# Antibody Fv design against a bacterial DUF3768 domain-containing protein

Sequence of the target, a DUF3768 domain-containing protein: MTNPKTLRIRELNDTLRRTGLGGNILITRGIKSLSDIAMLSAIEHVRTFDAFTPDNDPHGEHDFGSFSIEGRKVFWKIDYYAPDMLHGSEDPADPTQTRRVLTIMLAEEY

Starting Fv, numbered sequentially along each chain: VH: QVQLVQSGAEVKKPGSSVKVSCKASGGISSTYFIHWVRQAPGQGLEWIGRIMPLYDSTNYNQKFKGRATITADKSTSTAYMELSSLRSEDTAVYYCARGTRRTPNLLAYWGQGTLVTVSS VL: QIQLTQSPSSLSASVGDRVTITCSASSSVYRLYWYQQKPGKAPKAWIYYTSNLASGVPSRFSGSGSGTDYTLTISSLQPEDFATYYCQQNDKGTVTFGGGTKVEIK

Folding the sequences together gives this model.
């Protein structure tokens, strides 16, 4: 059963992933090195990702996922930084204390 | 709490292979990496590779590519590292290590180590 | 592959001394970690993300740096701090360690 703070974190993460609002999205060199079509497909797969399971999302935050594009394994991950971008957020459920960064990368870059 | 329990010490001859196991409490089906690190007597730490068992995603130190194979068995919550074509220079303590949920590449939890001795 | 060079490789210091250990990367890294290891034992996570102390690490320890140059500082060395310290990075999916800095009693 997911507690209220986790549901808030999930909502913030889903908003960033689906809309690009509420944080920064970074695309790695590995993803940029794909064809333009493959890179755009990877970004779209992140936006539409819904394959969360108890195994791959055991904490219910929707902060990590994987899929394949043209035989390449892609990871995406949301990290929670404090506003200084050096430390982890004290409360990921509180956007005023959190700088969310979604990174889209090749699995070998993680 | 997280515990990593490794298989016992081994004595091997040059040219043979060794397979070291690492059983993780709490399972290995999450998004954690299991890392393998070795330390030869009196030497520093040397990373061998890692696996994310959920997605069977591995990375290796290029030095060990072709000799090291890292695998995982989710049903037994156990990761393995096999090193082939052993030489005396492979004598070392072999550690498994795991990250935390939010710092997956911080080696926060370490196994007790497995001494592998390669001698004729 | 990013190389990490620690300096010094060893040092002798007295209880109460301020000790600084450096870790230089061959190219810029994003995240830098430190480990403490005592003889006969597995390493312990010590500092992560450059400056964050791992659980149970005394406040006399600090970390700093960015880009290629990082430090671990002990403000007032204590007897339990005599150990070997390793830096680590994991950029581009490859983990490397520094060669270690052994801190010995003078």
């Amino acid at each position: 059963m997911t507690n209220p703070k986790t549901l808030r974190i999930r909502e913030l993460n889903d908003t960033l992933r689906r809309t690009g609002l509420g944080g920064n999205i970074l695309i790695t060199r590995g993803i940029k090195s794909l064809s333009d079509i493959a890179m755009l497909s990877a970004i779209e797969h992140v936006r539409t990702f819904d394959a969360f399971t108890p195994d791959n999302d055991p904490h219910g935050e929707h902060d990590f996922g994987s899929f394949s594009i043209e035989g390449r394994k892609v990871f995406w991950k949301i990290d929670y930084y404090a506003p200084d971008m050096l430390h982890g957020s004290e409360d990921p459920a509180d956007p005023t204390q959190t700088r969310r960064v979604l990174t889209i990368m090749l699995a070998e870059e993680y | 709490q997280v515990q990593l329990v490794q298989s016992g010490a081994e004595v091997k001859k040059p040219g043979s292979s060794v397979k070291v196991s690492c059983k993780a409490s709490g399972g290995i089906s999450s998004t954690y990496f299991i890392h393998w690190v070795r330390q030869a007597p009196g030497q520093g730490l040397e990373w061998i590779g890692r696996i994310m068992p959920l997605y069977d995603s591995t990375n290796y130190n290029q030095k060990f590519k072709g000799r090291a194979t890292i695998t995982a068995d989710k049903s037994t919550s156990t990761a393995y590292m096999e090193l082939s074509s052993l030489r005396s220079e492979d004598t070392a303590v072999y550690y498994c290590a795991r990250g935390t949920r939010r710092t997956p590449n911080l080696l926060a939890y370490w196994g007790q180590g497995t001494l592998v001795t390669v001698s004729s | 592959q990013i190389q990490l060079t620690q300096s010094p490789s060893s040092l002798s210091a007295s209880v109460g001394d301020r000790v600084t250990i450096t870790c230089s990367a061959s190219s810029s890294v994003y995240r830098l970690y430190w480990y403490q290891q005592k003889p006969g034992k597995a390493p312990k996570a010590w500092i992560y993300y450059t400056s964050n102390l791992a659980s149970g690490v005394p406040s006399r320890f600090s970390g700093s740096g960015s880009g290629t140059d990082y430090t671990l500082t002990i403000s007032s060395l204590q007897p339990e701090d005599f150990a070997t310290y390793y830096c680590q990075q994991n950029d581009k999916g490859t983990v490397t360690f520094g060669g270690g800095t052994k801190v010995e009693i003078k």

All structures and effects on binding described here were predicted computationally, and none was measured.

## Step 1: VH Y32H + VL R31Y

Predicted affinity fell with VH Y32H + VL R31Y, so the starting design remained the baseline. In CDR-L1, VL R31 had formed a salt bridge with target D79 and a hydrogen bond to target Y81, whereas VH Y32 in CDR-H1 had no consistent partner. The variant could not be placed reliably, leaving its contacts unknown.

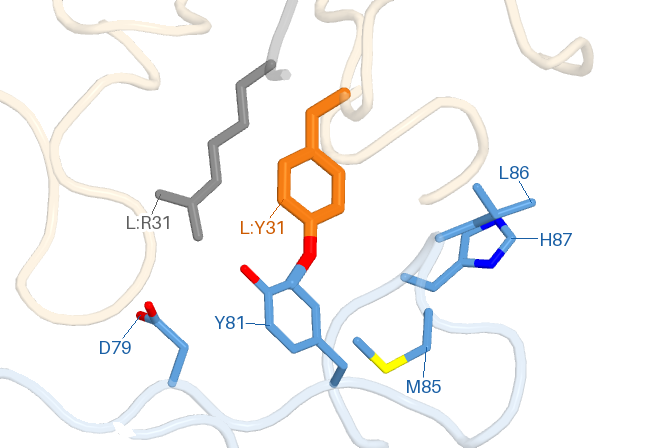
VL R31Y near target D79 and Y81, with the old side chain gray, the new one orange and target residues blue. In every panel, a dashed line is a polar contact in that particular model; the text counts only contacts that most of the models share.

## Step 2: VH Y55K + VL N52H

VH Y55K + VL N52H was expected to hurt and was dropped. VH Y55 in CDR-H2 had rested against target F64, S66 and F75, while VL N52 in CDR-L2 touched target H87. A charged lysine may suit that largely aromatic patch poorly, although no dependable model of the complex emerged.

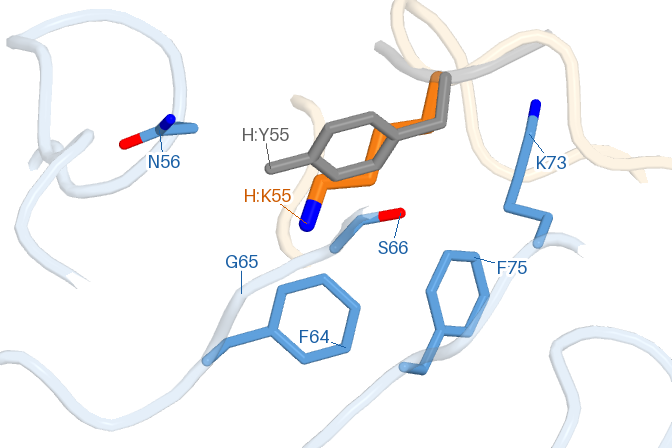
VH Y55K, overlaid on the earlier design's pose, beside target F64, S66, K73 and F75.

## Step 3: VH R102K

Computed binding went down with VH R102K alone, so arginine stayed. This CDR-H3 residue had formed a salt bridge with target E61 and leaned on target Y80. Lysine kept the charge, suggesting that arginine's reach or flat guanidinium group mattered, but the variant's binding geometry was uncertain.

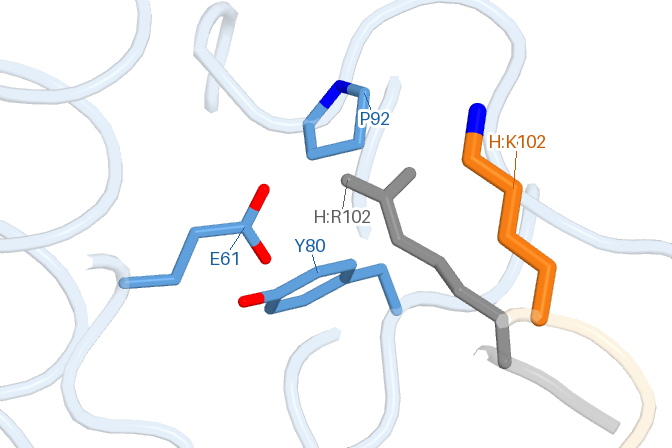
VH R102K with target E61, Y80 and P92.

## Step 4: VH Y55N + VL N52Q

VH Y55N + VL N52Q was expected to reduce affinity and was set aside. A small, polar asparagine probably could not cover target F64 and F75 as the tyrosine ring had. The longer VL side chain near target H87 may also have contributed, and the model was too uncertain to tell.

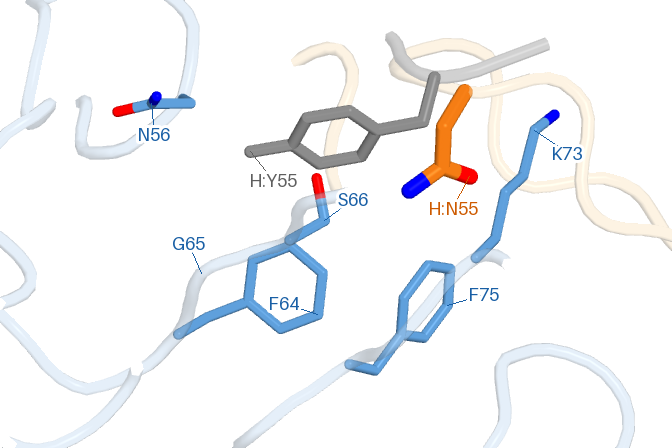
VH Y55N beside target F64, S66, K73 and F75.

## Step 5: VH T31L + VL S51E

With VH T31L + VL S51E, predicted affinity fell and the baseline stood. VH T31 in CDR-H1 had touched target F64, and VL S51 in CDR-L2 had hydrogen-bonded to target H87. Both replacements were larger and may have crowded these sites, but no trustworthy arrangement was found.

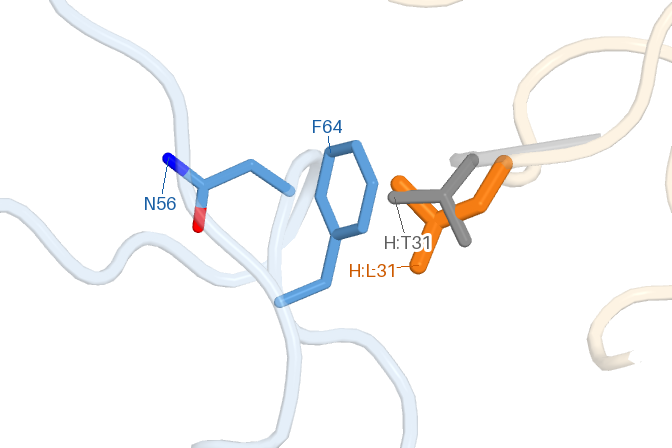
VH T31L next to target N56 and F64.

## Step 6: VH S29Y + VH S30H + VH R102W

The triple swap VH S29Y + S30H + R102W was expected to hurt and was discarded. The CDR-H1 serines had only grazed target D55 and P58, respectively. The new contacts were unresolved, but tryptophan could not replace arginine's salt bridge to target E61, a plausible cost given step 3.

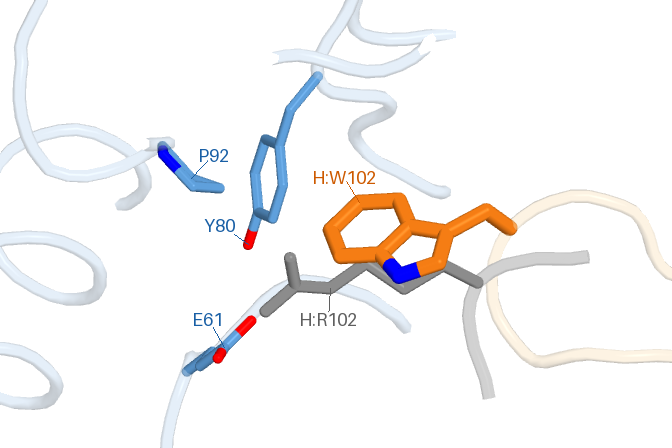
VH R102W with target E61, Y80 and P92.

## Step 7: VH T31P + VL V95L

Computed binding went up with VH T31P + VL V95L, which became the baseline. Proline lay against target F64 as threonine had, and VL position 95 in CDR-L3 had no stable target contact before or after. The contacts did not explain the gain, though proline may have steadied CDR-H1.

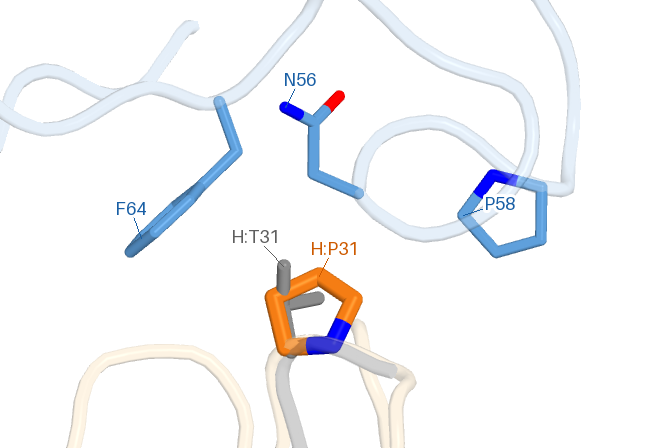
VH T31P among target N56, P58 and F64.

## Step 8: VH L54S + VH R101L

VH L54S + R101L was expected to reduce affinity, and neither swap was kept. VH L54 in CDR-H2 had touched target N56, while VH R101 in CDR-H3 lay against target H59 and formed salt bridges with E61 and D63. The variant's placement was unreliable, but leucine offered those carboxylates no polar partner, which may have contributed.

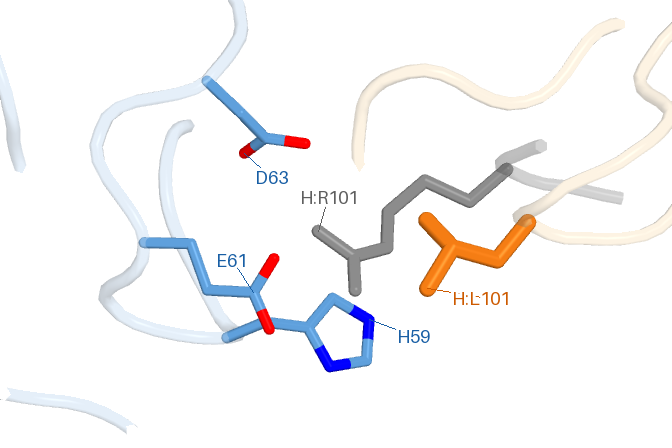
VH R101L, overlaid on the earlier design's pose, near target H59, E61 and D63.

## Step 9: VH R101H

Predicted affinity rose sharply with VH R101H, and the swap was carried forward. In place of arginine's salt bridges, histidine hydrogen-bonded to target E61 and D63 and packed against both, as well as target H59. Elsewhere, VH P31 met target N56, VH Y32 gained a hydrogen bond to target H59, and VH Y55 packed against target K73. The compact, polar ring probably satisfied the acidic pair while letting neighboring loops settle closer.

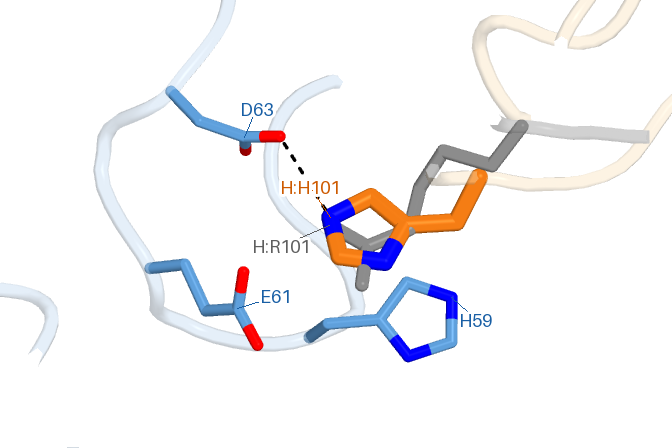
VH R101H with target H59, E61 and D63.

## Step 10: VL R31S + VL Y49D

Computed binding went down with VL R31S + Y49D, leaving the baseline unchanged. VL R31 had engaged target D79 and Y81, and VL Y49 in CDR-L2 had covered target H87 and G88. Neither shorter replacement held a contact, and VL N52 lost its hydrogen bond to the target G88 backbone. Together, the swaps apparently loosened this side of the interface.

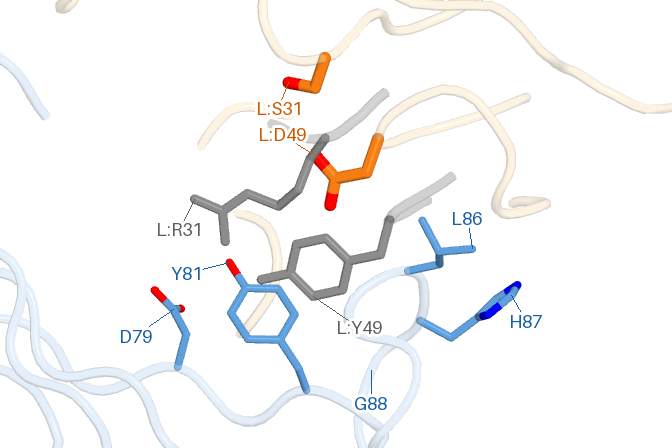
VL R31S + Y49D near target D79, Y81, H87 and G88.

## Step 11: VL T50N + VL K92F

VL T50N + K92F was expected to enhance affinity and joined the baseline. In CDR-L2, threonine had only brushed target L86, whereas asparagine hydrogen-bonded to its backbone. In CDR-L3, lysine had skimmed target E108, E109 and Y110 without forming a salt bridge, whereas phenylalanine packed against E109. Either firmer contact could account for the gain.

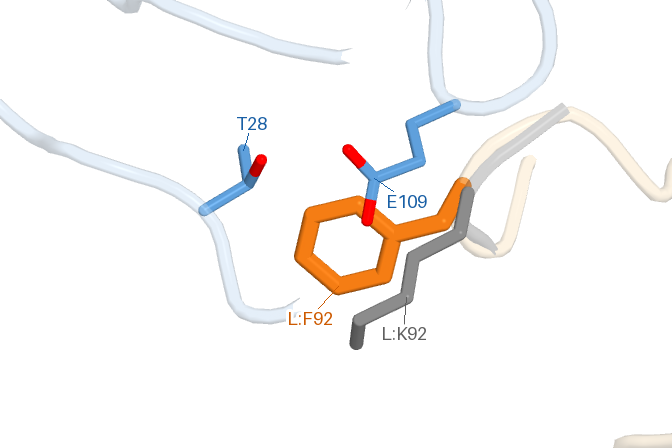
VL K92F beside target T28 and E109.

## Step 12: VH P104V + VH N105Y

Predicted affinity fell with the CDR-H3 swaps VH P104V + N105Y, which were not retained. Valine preserved proline's contact with target Y110. Tyrosine packed against Y110 and hydrogen-bonded to its backbone, where asparagine had hardly reached. These contacts did not explain the decline, though losing proline may have made the loop more flexible.

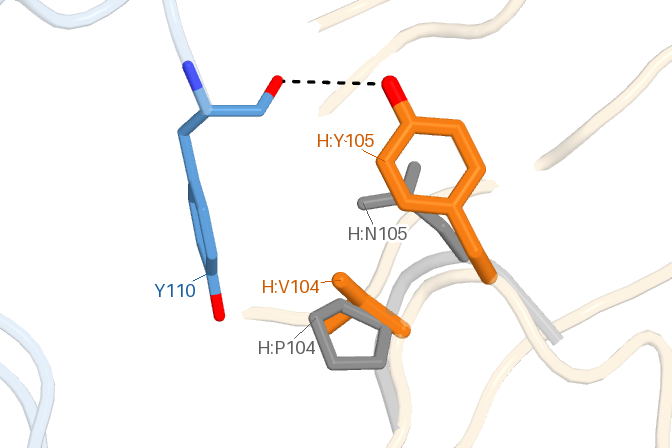
VH P104V + N105Y with target Y110.

## Step 13: VL Y30K + VL R31F + VL N50F

VL Y30K + R31F + N50F was expected to help, and all three swaps were adopted. VL K30, replacing a tyrosine that only grazed target Y81, took over the salt bridge to target D79 from VL R31. VL F31 packed against target Y81, while VL F50 lay against target L86 with a hydrogen bond between their backbones.

VL S51 also gained a backbone hydrogen bond to target L86 and contact with H87, and VL F92 reached target T28. Step 1 had also put a ring at VL position 31, so the different outcome may reflect the accompanying swaps or the absent hydroxyl.

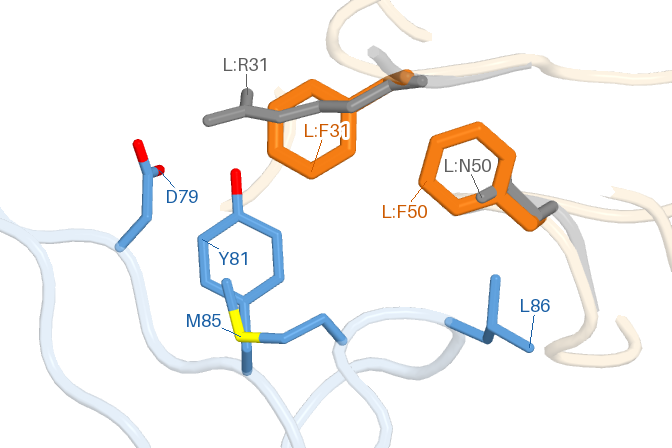
VL R31F + N50F near target D79, Y81, M85 and L86.

## Step 14: VH S57V + VH N105H

Computed binding went up with VH S57V + N105H, giving a new baseline. In CDR-H2, serine had scarcely touched target F75 and A107, whereas valine nestled against both and K73. VH H105 turned a glancing contact with target Y110 into packing, and VH F33 reached target F75. Better surface coverage apparently outweighed losses that included the salt bridge from VL K30 to target D79.

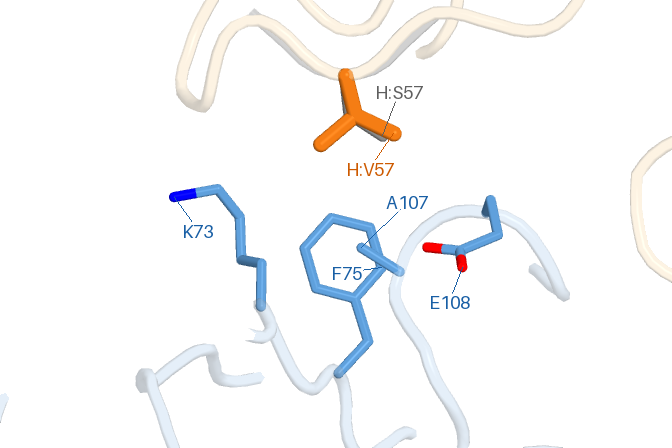
VH S57V among target K73, F75, A107 and E108.

## Step 15: VH S29T + VL Y49F + VL N52D

Predicted affinity was essentially unchanged by VH S29T + VL Y49F + VL N52D, so the baseline was kept. VH T29 added a hydrogen bond to target D55, and VL D52 added one to target H87, without evident benefit. VL F49 covered target Y81, H87 and G88 as tyrosine had, suggesting that the ring mattered more than its hydroxyl.

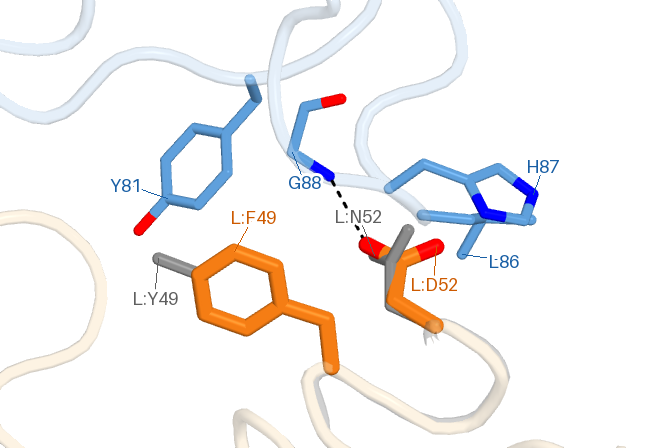
VL Y49F + N52D with target Y81, L86, H87 and G88.

## Step 16: VH H101Y + VL F31M

VH H101Y + VL F31M was expected to reduce affinity and was dropped. Tyrosine kept the hydrogen bond to target D63 and reached P58, but lacked histidine's contact with E61. VH P31 lost target P58 and VH R102 lost target Y80, so the larger ring may have displaced its neighbors. VL M31 still touched target Y81, though without an aromatic face.

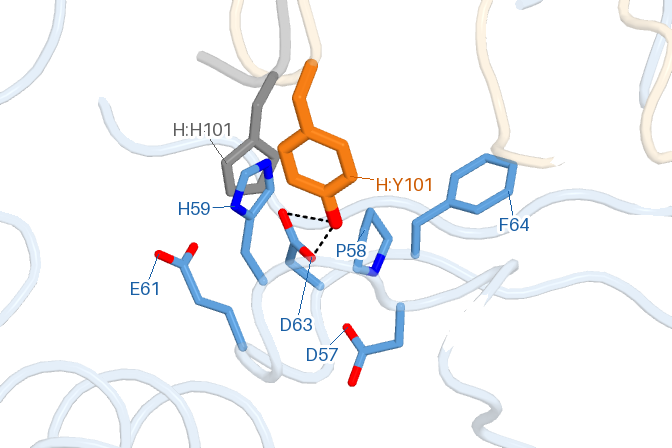
VH H101Y near target P58, H59, E61 and D63.

## Step 17: VH V57W

Computed binding went down with VH V57W, so valine stayed. Tryptophan retained contact with target K73, F75 and A107, reached E108 and hydrogen-bonded to the A107 backbone. However, VH N59 lost its packing and hydrogen bond with target E108, and VH F33 lost target F75. The bulky indole seemed to gain its contacts at its neighbors' expense.

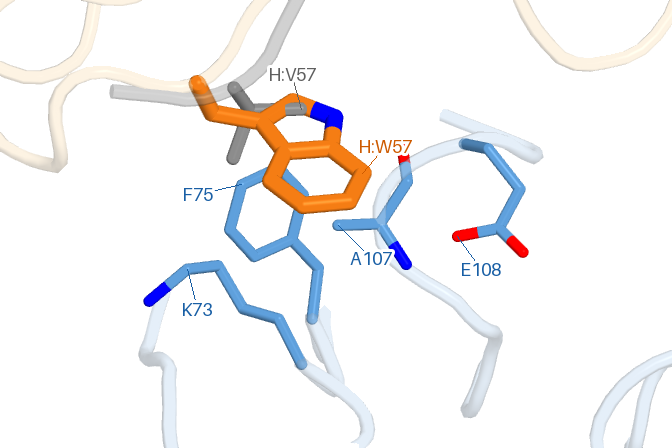
VH V57W among target K73, F75, A107 and E108.

## Step 18: VH Y55F + VL N52L

Predicted affinity fell with VH Y55F + VL N52L, and the baseline held. Phenylalanine kept tyrosine's packing partners and added a backbone hydrogen bond to target K73. Leucine still touched target H87 but lacked asparagine's hydrogen bond to the G88 backbone. VL S51 also lost its bond to target H87, and VL Y49 lost target Y81. This pointed toward the VL swap, although it was not tested alone.

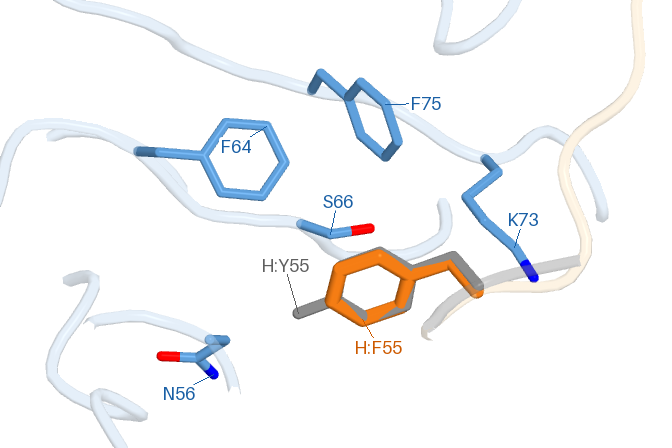
VH Y55F beside target F64, S66, K73 and F75.

## Final design

The best design came from step 14, and its predicted binding was far better than the starting design's. It carried VH T31P + S57V + R101H + N105H and VL Y30K + R31F + T50F + K92F + V95L.

Final sequences: VH: QVQLVQSGAEVKKPGSSVKVSCKASGGISSPYFIHWVRQAPGQGLEWIGRIMPLYDVTNYNQKFKGRATITADKSTSTAYMELSSLRSEDTAVYYCARGTHRTPHLLAYWGQGTLVTVSS VL: QIQLTQSPSSLSASVGDRVTITCSASSSVKFLYWYQQKPGKAPKAWIYYFSNLASGVPSRFSGSGSGTDYTLTISSLQPEDFATYYCQQNDFGTLTFGGGTKVEIK

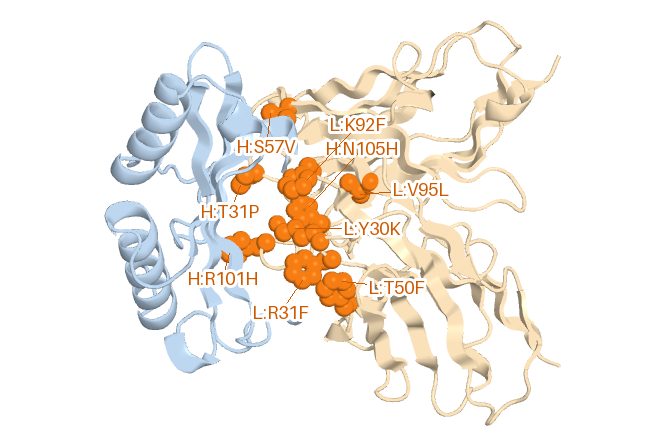
The whole final complex, with the target pale blue, the binder pale orange and side chains that differ from the start as orange spheres.

## What this target wants from a binder

The predictions most clearly favored histidine at VH 101, facing target H59, E61 and D63, and arginine at VH 102, engaging target E61 and Y80. Single swaps supported both choices.

Across target F64, F75 and Y110, the favored design provided nonpolar and ring surfaces through VH P31, F33, M52, Y55, V57, P104 and H105. VH R50, VH N59 and VL N90 added hydrogen bonds to the target's C-terminal backbone, and VL F92 packed against target T28 and E109.

Around target Y81 and the L86–G88 loop, the predictions favored aromatic rings at VL 31, 49 and 50, with small hydrogen-bonding residues at VL 51 and 52. These preferences were less certain because they came from combined swaps.

The predictions argued against lysine at VH 102 and tryptophan at VH 57. More tentatively, they disfavored leucine or tyrosine at VH 101, losing the ring at VH 55 or VL 49, and replacing VH P104. Extra contacts alone did not ensure better computed binding, particularly when a larger side chain cost its neighbors theirs.